The target is an ArsR family transcriptional regulator from bacteria, possibly one domain of a longer protein. Proteins of this family bind DNA and switch genes on or off, many of them in response to metal ions.

Target sequence: MNFEKLMCGIFGKKRYELLKFLCENADENGFIMIKISEIQSALDLSKPTIIATFKFLEEKKLFRRLKNGLYQIYIKEDI

The site lies mostly on helices, with Ala26 and Ile34 in loops. It mixes two characters. Phe21, Ile34, Ile39, Ala42 and Leu43 offer a greasy surface, while Glu4, Lys13, Glu17, Lys20, Glu24 and Glu38 bring charge, and Asn25 and Ser41 add polar groups.

The binder is a nanobody, a single antibody domain that reaches its target mainly through three loops, CDR1 to CDR3. Its residues are numbered sequentially along the chain, not by an antibody scheme.

Starting binder sequence: DVQLQASGGGSVQAGGSLRLSCVASQNISNLIFIGWYRQVPGSQRERVALIFKESLIYAGSVEGRFTISRDNAKNSIYLQMNNLKPEDSAVYYCRALSGNDYWGQGTQVTVSS

Computed backbone of the complex, before any changes:
């Protein structure tokens, strides 16, 4: 059983691609410099889909927007 | 502006291989993304393979068979297409994002059964 297939089943392929992108492109401190419009174009995702995914991560205390184009993934030890 | 010149298309039997090339007019390391899309008549262009910052993105239908790569010294990207199938027949387009969205001219790939 493949981890990626399971994650695609849970989140859908497009949302899984966004989550994977965020993890692959965060620096050692969790910072990601990217515009939503660039994500839309590259991953073929709607803006509402991207924003909903960001909100989901924010509600879990895993993600925050510092300013336009700058985001941070942060994971507390007790997740 | 980014100009993109795609080449390498052709006709091949099922199971065969082709390698597409795309030459960019500027340094490809400064692009937000660059990669390959394809279109069959009557359908929308679909993403095939993309270099997006530190990520490689593949369509599920080509994963394991196609490999995207780049040569920064030549401002070029490549698509190695192995184990080609008739459903891979399409016009393939090179696309780049660098503030604006740029498309190359298409190159025809035809796979006979």
């Amino acid at each position: 059983m493949n981890f990626e297939k399971l994650m695609c089943g849970i989140f859908g392929k497009k949302r899984y691609e966004l989550l994977k992108f965020l993890c692959e492109n965060a620096d050692e401190n969790g910072f990601i410099m990217i515009k939503i419009s660039e994500i839309q174009s590259a991953l073929d995702l709607s803006k509402p889909t991207i924003i909903a995914t960001f909100k989901f991560l924010e509600e879990k205390k895993l993600f925050r927007r510092l300013k336009n184009g700058l985001y941070q993934i942060y994971i507390k030890e007790d997740i | 502006d980014v100009q993109l010149q795609a080449s390498g298309g052709g006709s091949v039997q099922a199971g065969g291989s082709l390698r597409l090339s795309c030459v960019a007019s500027q340094n490809i390391s400064n692009l937000i993304f660059i990669g390959w899309y394809r279109q069959v008549p009557g359908s929308q262009r679909e993403r095939v393979a993309l270099i997006f910052k530190e990520s490689l993105i593949y369509a599920g239908s080509v994963e394991g068979r196609f490999t995207i790569s780049r040569d920064n010294a030549k401002n070029s990207i490549y698509l190695q297409m192995n184990n080609l199938k008739p459903e891979d027949s399409a016009v393939y387009y090179c696309r780049a994002l660098s503030g604006n969205d740029y498309w190359g001219q298409g190159t025809q790939v035809t796979v006979s059964s």

In the starting model, binder Phe52 in CDR2 meets the greasy part of the target, with Leu50 and Ile57 nearby on Ala42 and Leu43. Binder Arg47, in the framework, forms a salt bridge with target Glu17, and its side chain hydrogen-bonds to the backbone of Ala42 and Leu43. Binder Glu63 sits close to target Glu4, a pairing of like charges.

Nothing here has been tested at the bench: structures and effects on binding alike are a model's predictions.

Trial 1: Phe52 to Tyr

The replacement is at the CDR2 residue with the widest greasy contact. Phe52 lies against target Phe21, Ile34, Ile39, Ala42 and Leu43. Tyrosine keeps the ring and adds a hydroxyl.

The change is computed to be strongly unfavorable, and the starting design remains the current lead. The model no longer places the binder reliably, so no new contacts can be read. One possible reason is that a polar hydroxyl is poorly suited to such nonpolar neighbors.

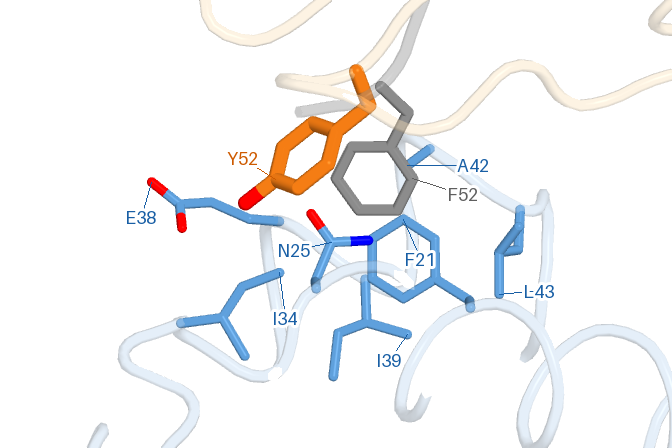
Phe52 to Tyr, with the old side chain in gray, the new one in orange and target residues, including Phe21, Ile34, Ile39, Ala42 and Leu43, in blue. Dashes in these pictures mark polar contacts in a single prediction; the text follows the consensus of the predictions, so the two can differ.

Trial 2: Phe33 to Asp, Phe52 to Met, Lys53 to Arg

Three replacements arrive together. Phe33, in CDR1, rests on target Ser41 and Ala42. Phe52 covers the greasy patch as before. Lys53, its neighbor in CDR2, lies along target Phe21 and Ile34. The new residues are an acid, a flexible nonpolar chain and a bulkier cation.

By the score, the triple variant is far inferior to the current lead, which stands. Its binding pose is not dependable, and the three effects cannot be separated. Exchanging an aromatic ring for a negative charge at position 33 is a plausible contributor, no more.

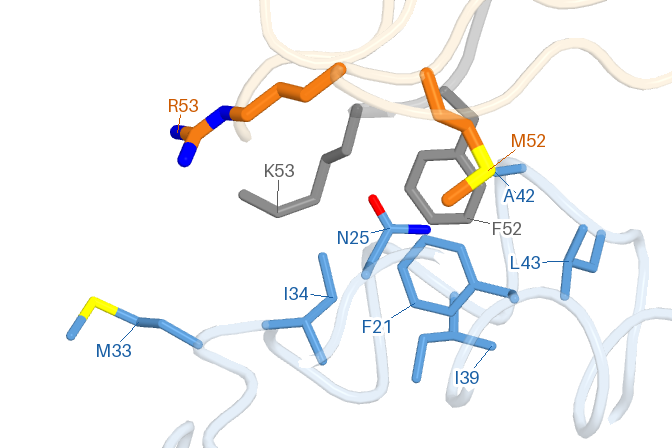
Phe52 to Met and Lys53 to Arg, laid onto the earlier design's pose, near target Phe21, Asn25, Ile34, Ile39, Ala42 and Leu43.

Trial 3: Phe33 to Trp

Here position 33 changes alone. Phe33 touches target Ser41 and Ala42, and tryptophan offers a larger aromatic surface to the same pair.

It is expected to hurt badly, so phenylalanine stays in the current lead. Again the model finds no placement it can trust. The extra size may be hard to fit in this version of the binder, though without a reliable pose that is only a guess.

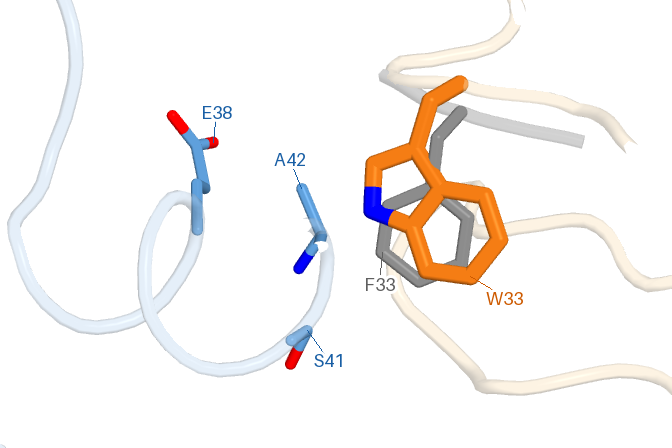
Phe33 to Trp, beside target Glu38, Ser41 and Ala42.

Trial 4: Lys53 to Gly

Lys53 lies against target Phe21 and Ile34, both nonpolar. Glycine removes the whole side chain, charge included.

This replacement is computed to be favorable, and Gly53 is carried forward in a new current lead. Gly53 itself makes only marginal contact with target Asn25. Elsewhere, the backbone of binder Tyr58 gains a hydrogen bond to target Lys13. A likely reason for the gain is that a charged lysine is a poor partner for two greasy residues, so losing it costs little.

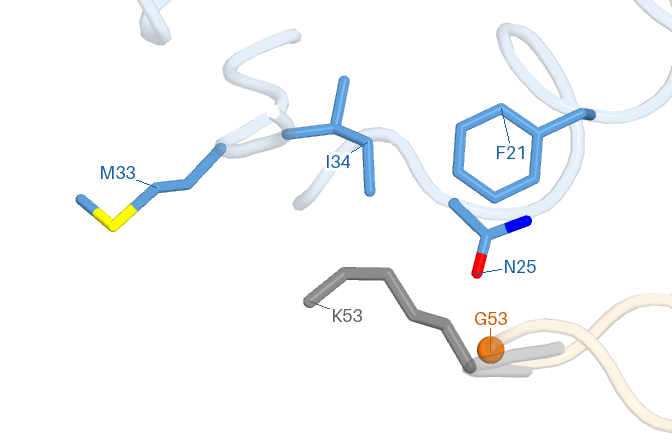
Lys53 to Gly, near target Phe21, Asn25, Met33 and Ile34.

Trial 5: Phe33 to Trp, Glu54 to Arg, Ile57 to Phe

The tryptophan at position 33 returns, now with two CDR2 replacements. Phe33 rests on target Ser41 and Ala42. Glu54 lies beside target Asn25 and hydrogen-bonds to it through its backbone. Ile57 touches target Leu43.

The combination is superior by the score, and all three replacements join Gly53 in the current lead. Trp33 keeps its two neighbors and adds a hydrogen bond to Ser41. Arg54 retains the backbone hydrogen bond to Asn25. Phe57 reaches much further than isoleucine did, meeting Glu17, Lys20, Phe21 and Leu43. That larger aromatic surface may well help, but this trial alone cannot say which replacement earns the gain.

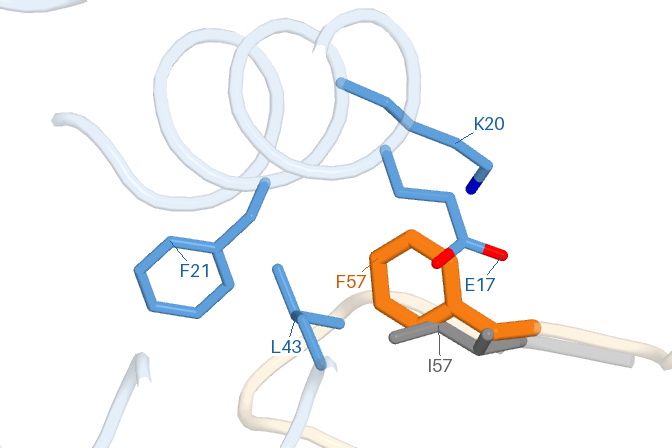
Ile57 to Phe, facing target Glu17, Lys20, Phe21 and Leu43.

Trial 6: Leu56 to Ile

Leu56 sits in CDR2 and hydrogen-bonds to target Lys20 through its backbone. Isoleucine is the same size and equally nonpolar, differing only in where the chain branches.

The model sees essentially no difference, and leucine is kept. Ile56 has just a faint contact with Lys20, so the backbone hydrogen bond is lost without a visible penalty. Since the two side chains are so alike, a near tie is unsurprising.

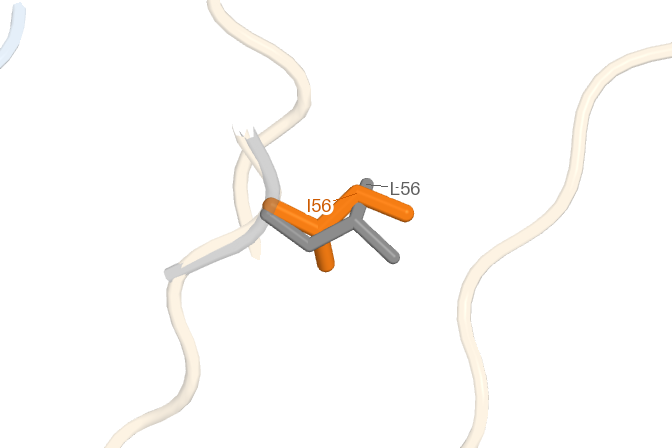
Leu56 to Ile, with no target residue close enough to be drawn.

Trial 7: Phe57 to Tyr

Phe57 lies against target Glu17, Lys20, Phe21 and Leu43. Tyrosine preserves the ring and adds a hydroxyl, the same chemical step as in the first trial but at a more polar spot.

The result is a draw by the score, and Phe57 stays in the current lead. The side chain of Tyr57 hydrogen-bonds to the backbone of Glu17 and Phe21, while still resting on Glu17, Lys20 and Leu43. The new hydrogen bonds perhaps offset the cost of burying a polar group.

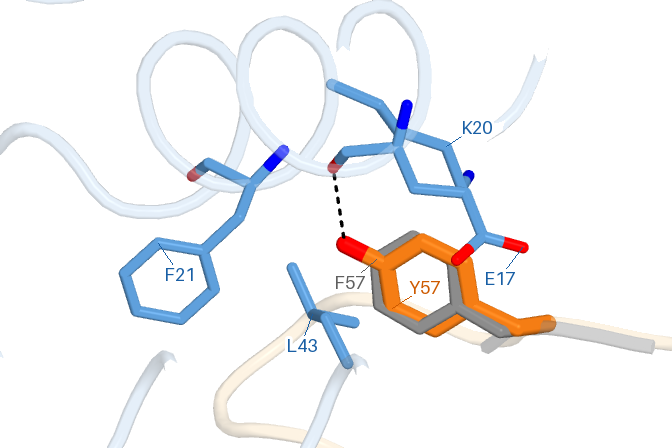
Phe57 to Tyr, near target Glu17, Lys20, Phe21 and Leu43.

Trial 8: Trp33 to Phe

This replacement puts the original residue back at position 33, leaving Gly53, Arg54 and Phe57 in place. Trp33 hydrogen-bonds to target Ser41 and rests on Ser41 and Ala42.

Going back to phenylalanine is expected to help, and Phe33 is carried forward. It keeps the contact with Ser41 and Ala42 but gives up the side-chain hydrogen bond. In exchange, the side chain of binder Arg95, in CDR3, now hydrogen-bonds to the backbone of Ser41. The smaller ring may leave more room for the arginine. The trial also shows that Trp33 was not what made the earlier triple replacement succeed.

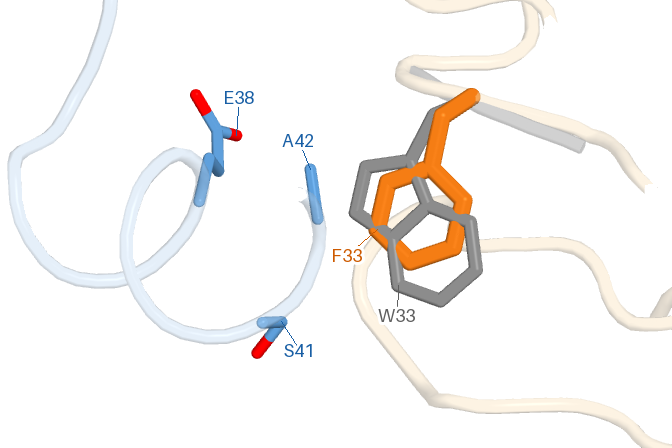
Trp33 to Phe, beside target Glu38, Ser41 and Ala42.

Trial 9: Phe33 to Tyr

Position 33 is tried once more. Phe33 rests on target Ser41 and Ala42, and tyrosine would bring a hydroxyl close to the polar serine.

Tyrosine proves inferior by the score, and phenylalanine holds its place. Tyr33 touches the same two target residues and gains no hydrogen bond. The listed contacts therefore do not explain the loss; an added polar group with no partner is one possible cause.

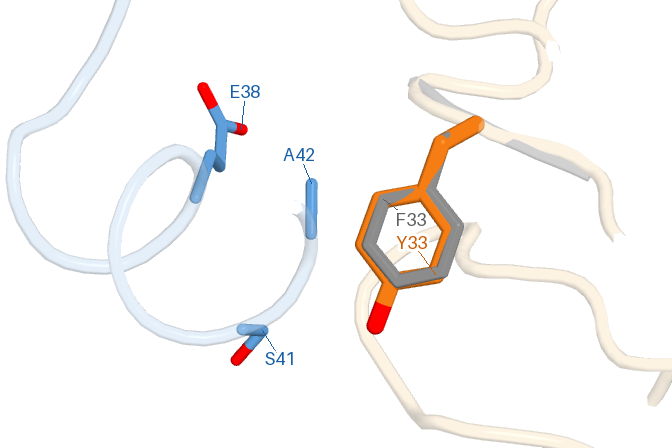
Phe33 to Tyr, beside target Glu38, Ser41 and Ala42.

Trial 10: Ser55 to Tyr, Tyr58 to Trp, Leu97 to Tyr

All three replacements install large aromatic residues. Ser55, in CDR2, hydrogen-bonds to target Glu24 and Asn25. Tyr58 hydrogen-bonds to target Lys13 through its backbone. Leu97, in CDR3, lies against target Glu38.

Together they are computed to be severely unfavorable, and none is kept. The pose becomes unreliable, and blame cannot be divided among them. Trading the small, polar Ser55 for a bulky ring is a reasonable suspect, since it could crowd the residues that serine serves.

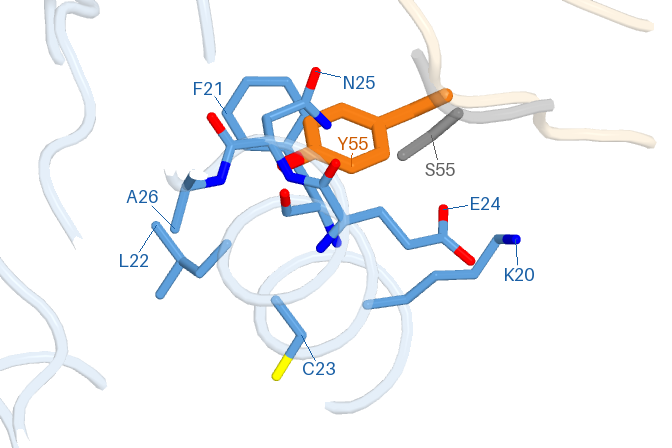
Ser55 to Tyr, laid onto the earlier design's pose, near target Glu24, Asn25 and Ala26.

Trial 11: Phe52 to Leu

Phe52 still spans target Phe21, Ile34, Ile39, Ala42 and Leu43. Leucine is also nonpolar, but smaller and without a ring.

The replacement is expected to hurt, and Phe52 remains. Leu52 still meets Phe21, Ala42 and Leu43 but loses Ile34 and Ile39. The simplest inference is that leucine is too small to cover the whole patch.

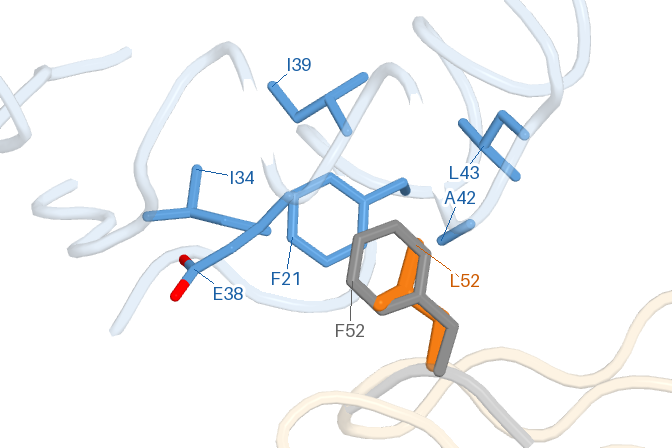
Phe52 to Leu, near target Phe21, Ile34, Ile39, Ala42 and Leu43.

Trial 12: Ile32 to Lys

Ile32, in CDR1, rests against target Glu38. On paper a lysine looks attractive here, since its positive charge could pair with the acid.

The score says otherwise: lysine is inferior, and isoleucine stays. Lys32 has only slight contact with Glu38, and no salt bridge forms. Opposite charge alone apparently does not repay the lost nonpolar contact.

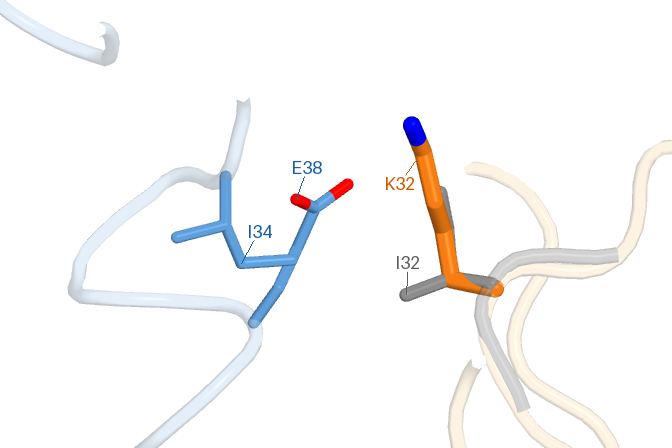
Ile32 to Lys, beside target Ile34 and Glu38.

Trial 13: Arg54 to Lys

Arg54 hydrogen-bonds to target Asn25 through its backbone. Lysine keeps the positive charge on a different side chain.

The two are computed to be equivalent, and arginine is retained. Lys54 makes the same backbone hydrogen bond. Because the backbone, not the side chain, provides this contact, a swap between two cations would be expected to matter little.

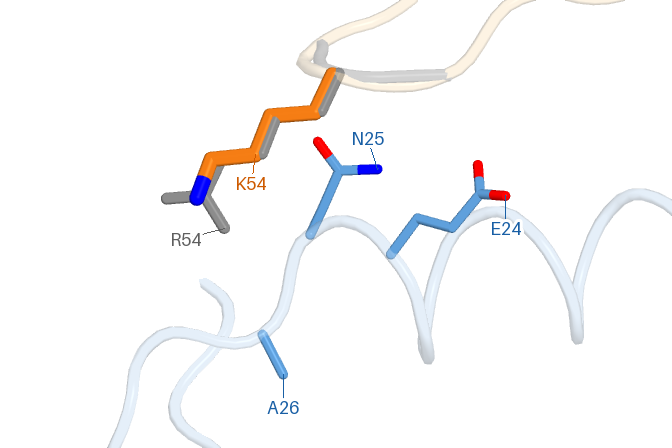
Arg54 to Lys, near target Glu24, Asn25 and Ala26.

Trial 14: Phe52 to Thr, Gly53 to Asn, Leu97 to Arg

Phe52 covers the greasy patch, Gly53 lightly touches target Asn25, and Leu97 rests on target Glu38. The replacements are a small polar residue, a larger polar one and a cation.

The set is far inferior by the score, leaving the current lead unchanged. No trustworthy pose results, and the individual effects stay hidden. Threonine is both smaller and more polar than phenylalanine, which likely contributes.

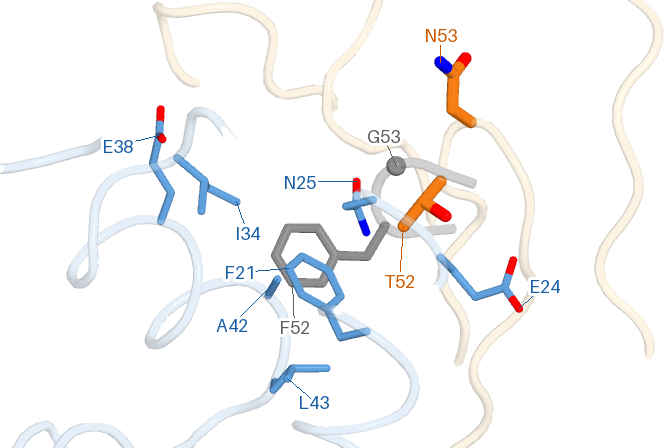
Phe52 to Thr and Gly53 to Asn, near target Phe21, Glu24, Asn25, Ile34, Ala42 and Leu43.

Trial 15: Leu56 to Ile

This replacement repeats an earlier one, now with Phe33 rather than Trp33 in the binder. Leu56 again hydrogen-bonds to target Lys20 through its backbone.

Once more the change is computed to be neutral, and leucine stays. Ile56 again has only a weak contact with Lys20. The similar size and polarity of the two residues remain the likeliest explanation.

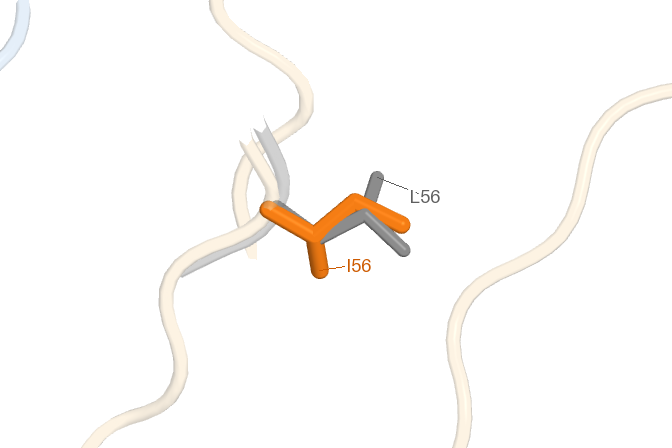
Leu56 to Ile in the later design, with no target residue close enough to be drawn.

Trial 16: Ile32 to Lys, Phe52 to Trp, Phe57 to Lys

Ile32 rests on target Glu38, Phe52 covers the greasy patch, and Phe57 lies against target Glu17, Lys20, Phe21 and Leu43. Two of the replacements add positive charge, and the third enlarges an aromatic ring.

The combination is expected to hurt severely, and all three are dropped. The pose cannot be relied on. Lys32 alone gave a milder loss, so the rest probably comes from Trp52, Lys57 or the combination. A lysine at position 57 would give up aromatic contact and bring a positive charge near target Lys20.

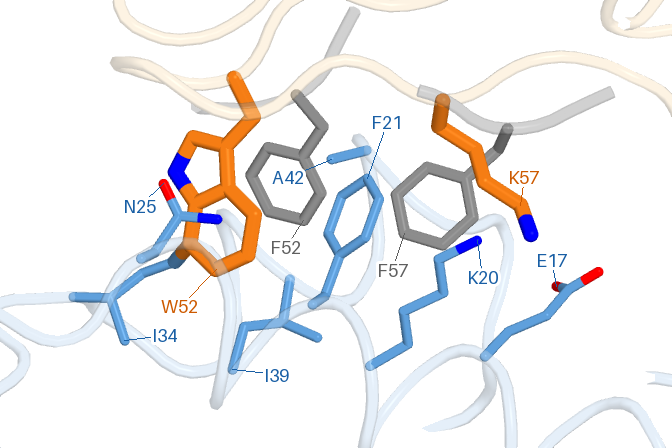
Phe52 to Trp and Phe57 to Lys, near target Glu17, Lys20, Phe21, Ile34, Ile39 and Ala42.

Trial 17: Leu50 to Trp, Phe52 to Val, Arg95 to Leu

Leu50, in CDR2, touches target Ala42. Phe52 covers its usual five residues. The side chain of Arg95 hydrogen-bonds to the backbone of target Ser41, which leucine cannot do.

This set too is computed to be highly unfavorable, and the current lead survives. The binder is no longer placed with confidence, and no single replacement can be blamed. Valine's small size at position 52 is a likely part of the problem, in line with the loss seen for leucine.

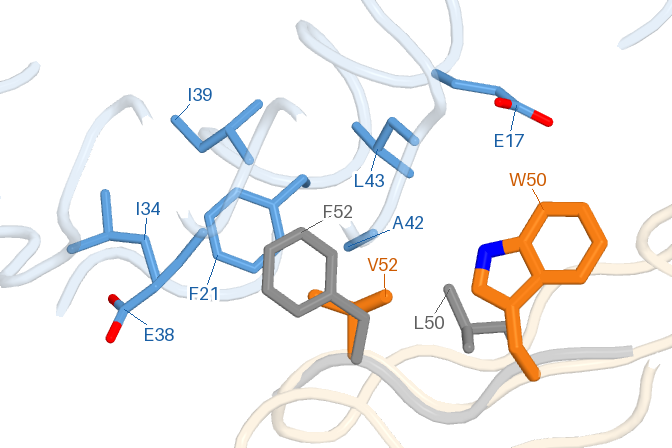
Leu50 to Trp and Phe52 to Val, laid onto the earlier design's pose, near target Phe21, Ile34, Ile39, Ala42 and Leu43.

The final design

The best design overall is the one that emerged when Phe33 was restored. It differs from the start by Gly53, Arg54 and Phe57, and is predicted to be far superior to it, with a confidently modelled interface.

Final binder sequence: DVQLQASGGGSVQAGGSLRLSCVASQNISNLIFIGWYRQVPGSQRERVALIFGRSLFYAGSVEGRFTISRDNAKNSIYLQMNNLKPEDSAVYYCRALSGNDYWGQGTQVTVSS

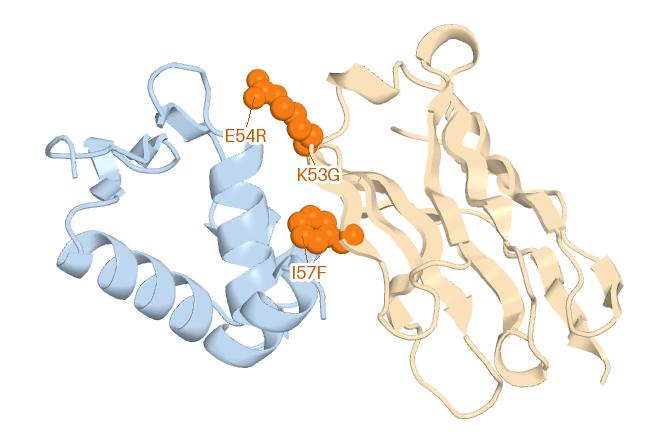
The whole final complex, with the target in pale blue, the binder in pale orange and the side chains that differ from the start as orange spheres.

What this target wants

The predictions favor a binder built around Phe52, set against target Phe21, Ile34, Ile39, Ala42 and Leu43. Tyrosine and leucine each lose there on their own; methionine, threonine, tryptophan and valine appear only in failed combinations. Position 33 also favors phenylalanine, over both tryptophan and tyrosine. At position 57 a large aromatic residue looks best, and phenylalanine and tyrosine score alike.

Beside this core, small or nonpolar residues do well. Glycine is preferred to lysine at position 53, and isoleucine to lysine at position 32, even with target Glu38 close by. Position 56 accepts leucine or isoleucine. Position 54 accepts arginine or lysine, though the benefit of replacing the original glutamate was never isolated from that of Phe57.

Ser55, Leu50, Arg95 and Leu97 are best kept, with less certainty, because they changed only in groups that failed. Arg47, with its salt bridge to target Glu17, was never varied, nor was Glu63, whose like charge near target Glu4 remains an open question. Above all, the predictions warn against shrinking or adding polarity at position 52, and against expecting an opposite charge to make up for lost nonpolar contact.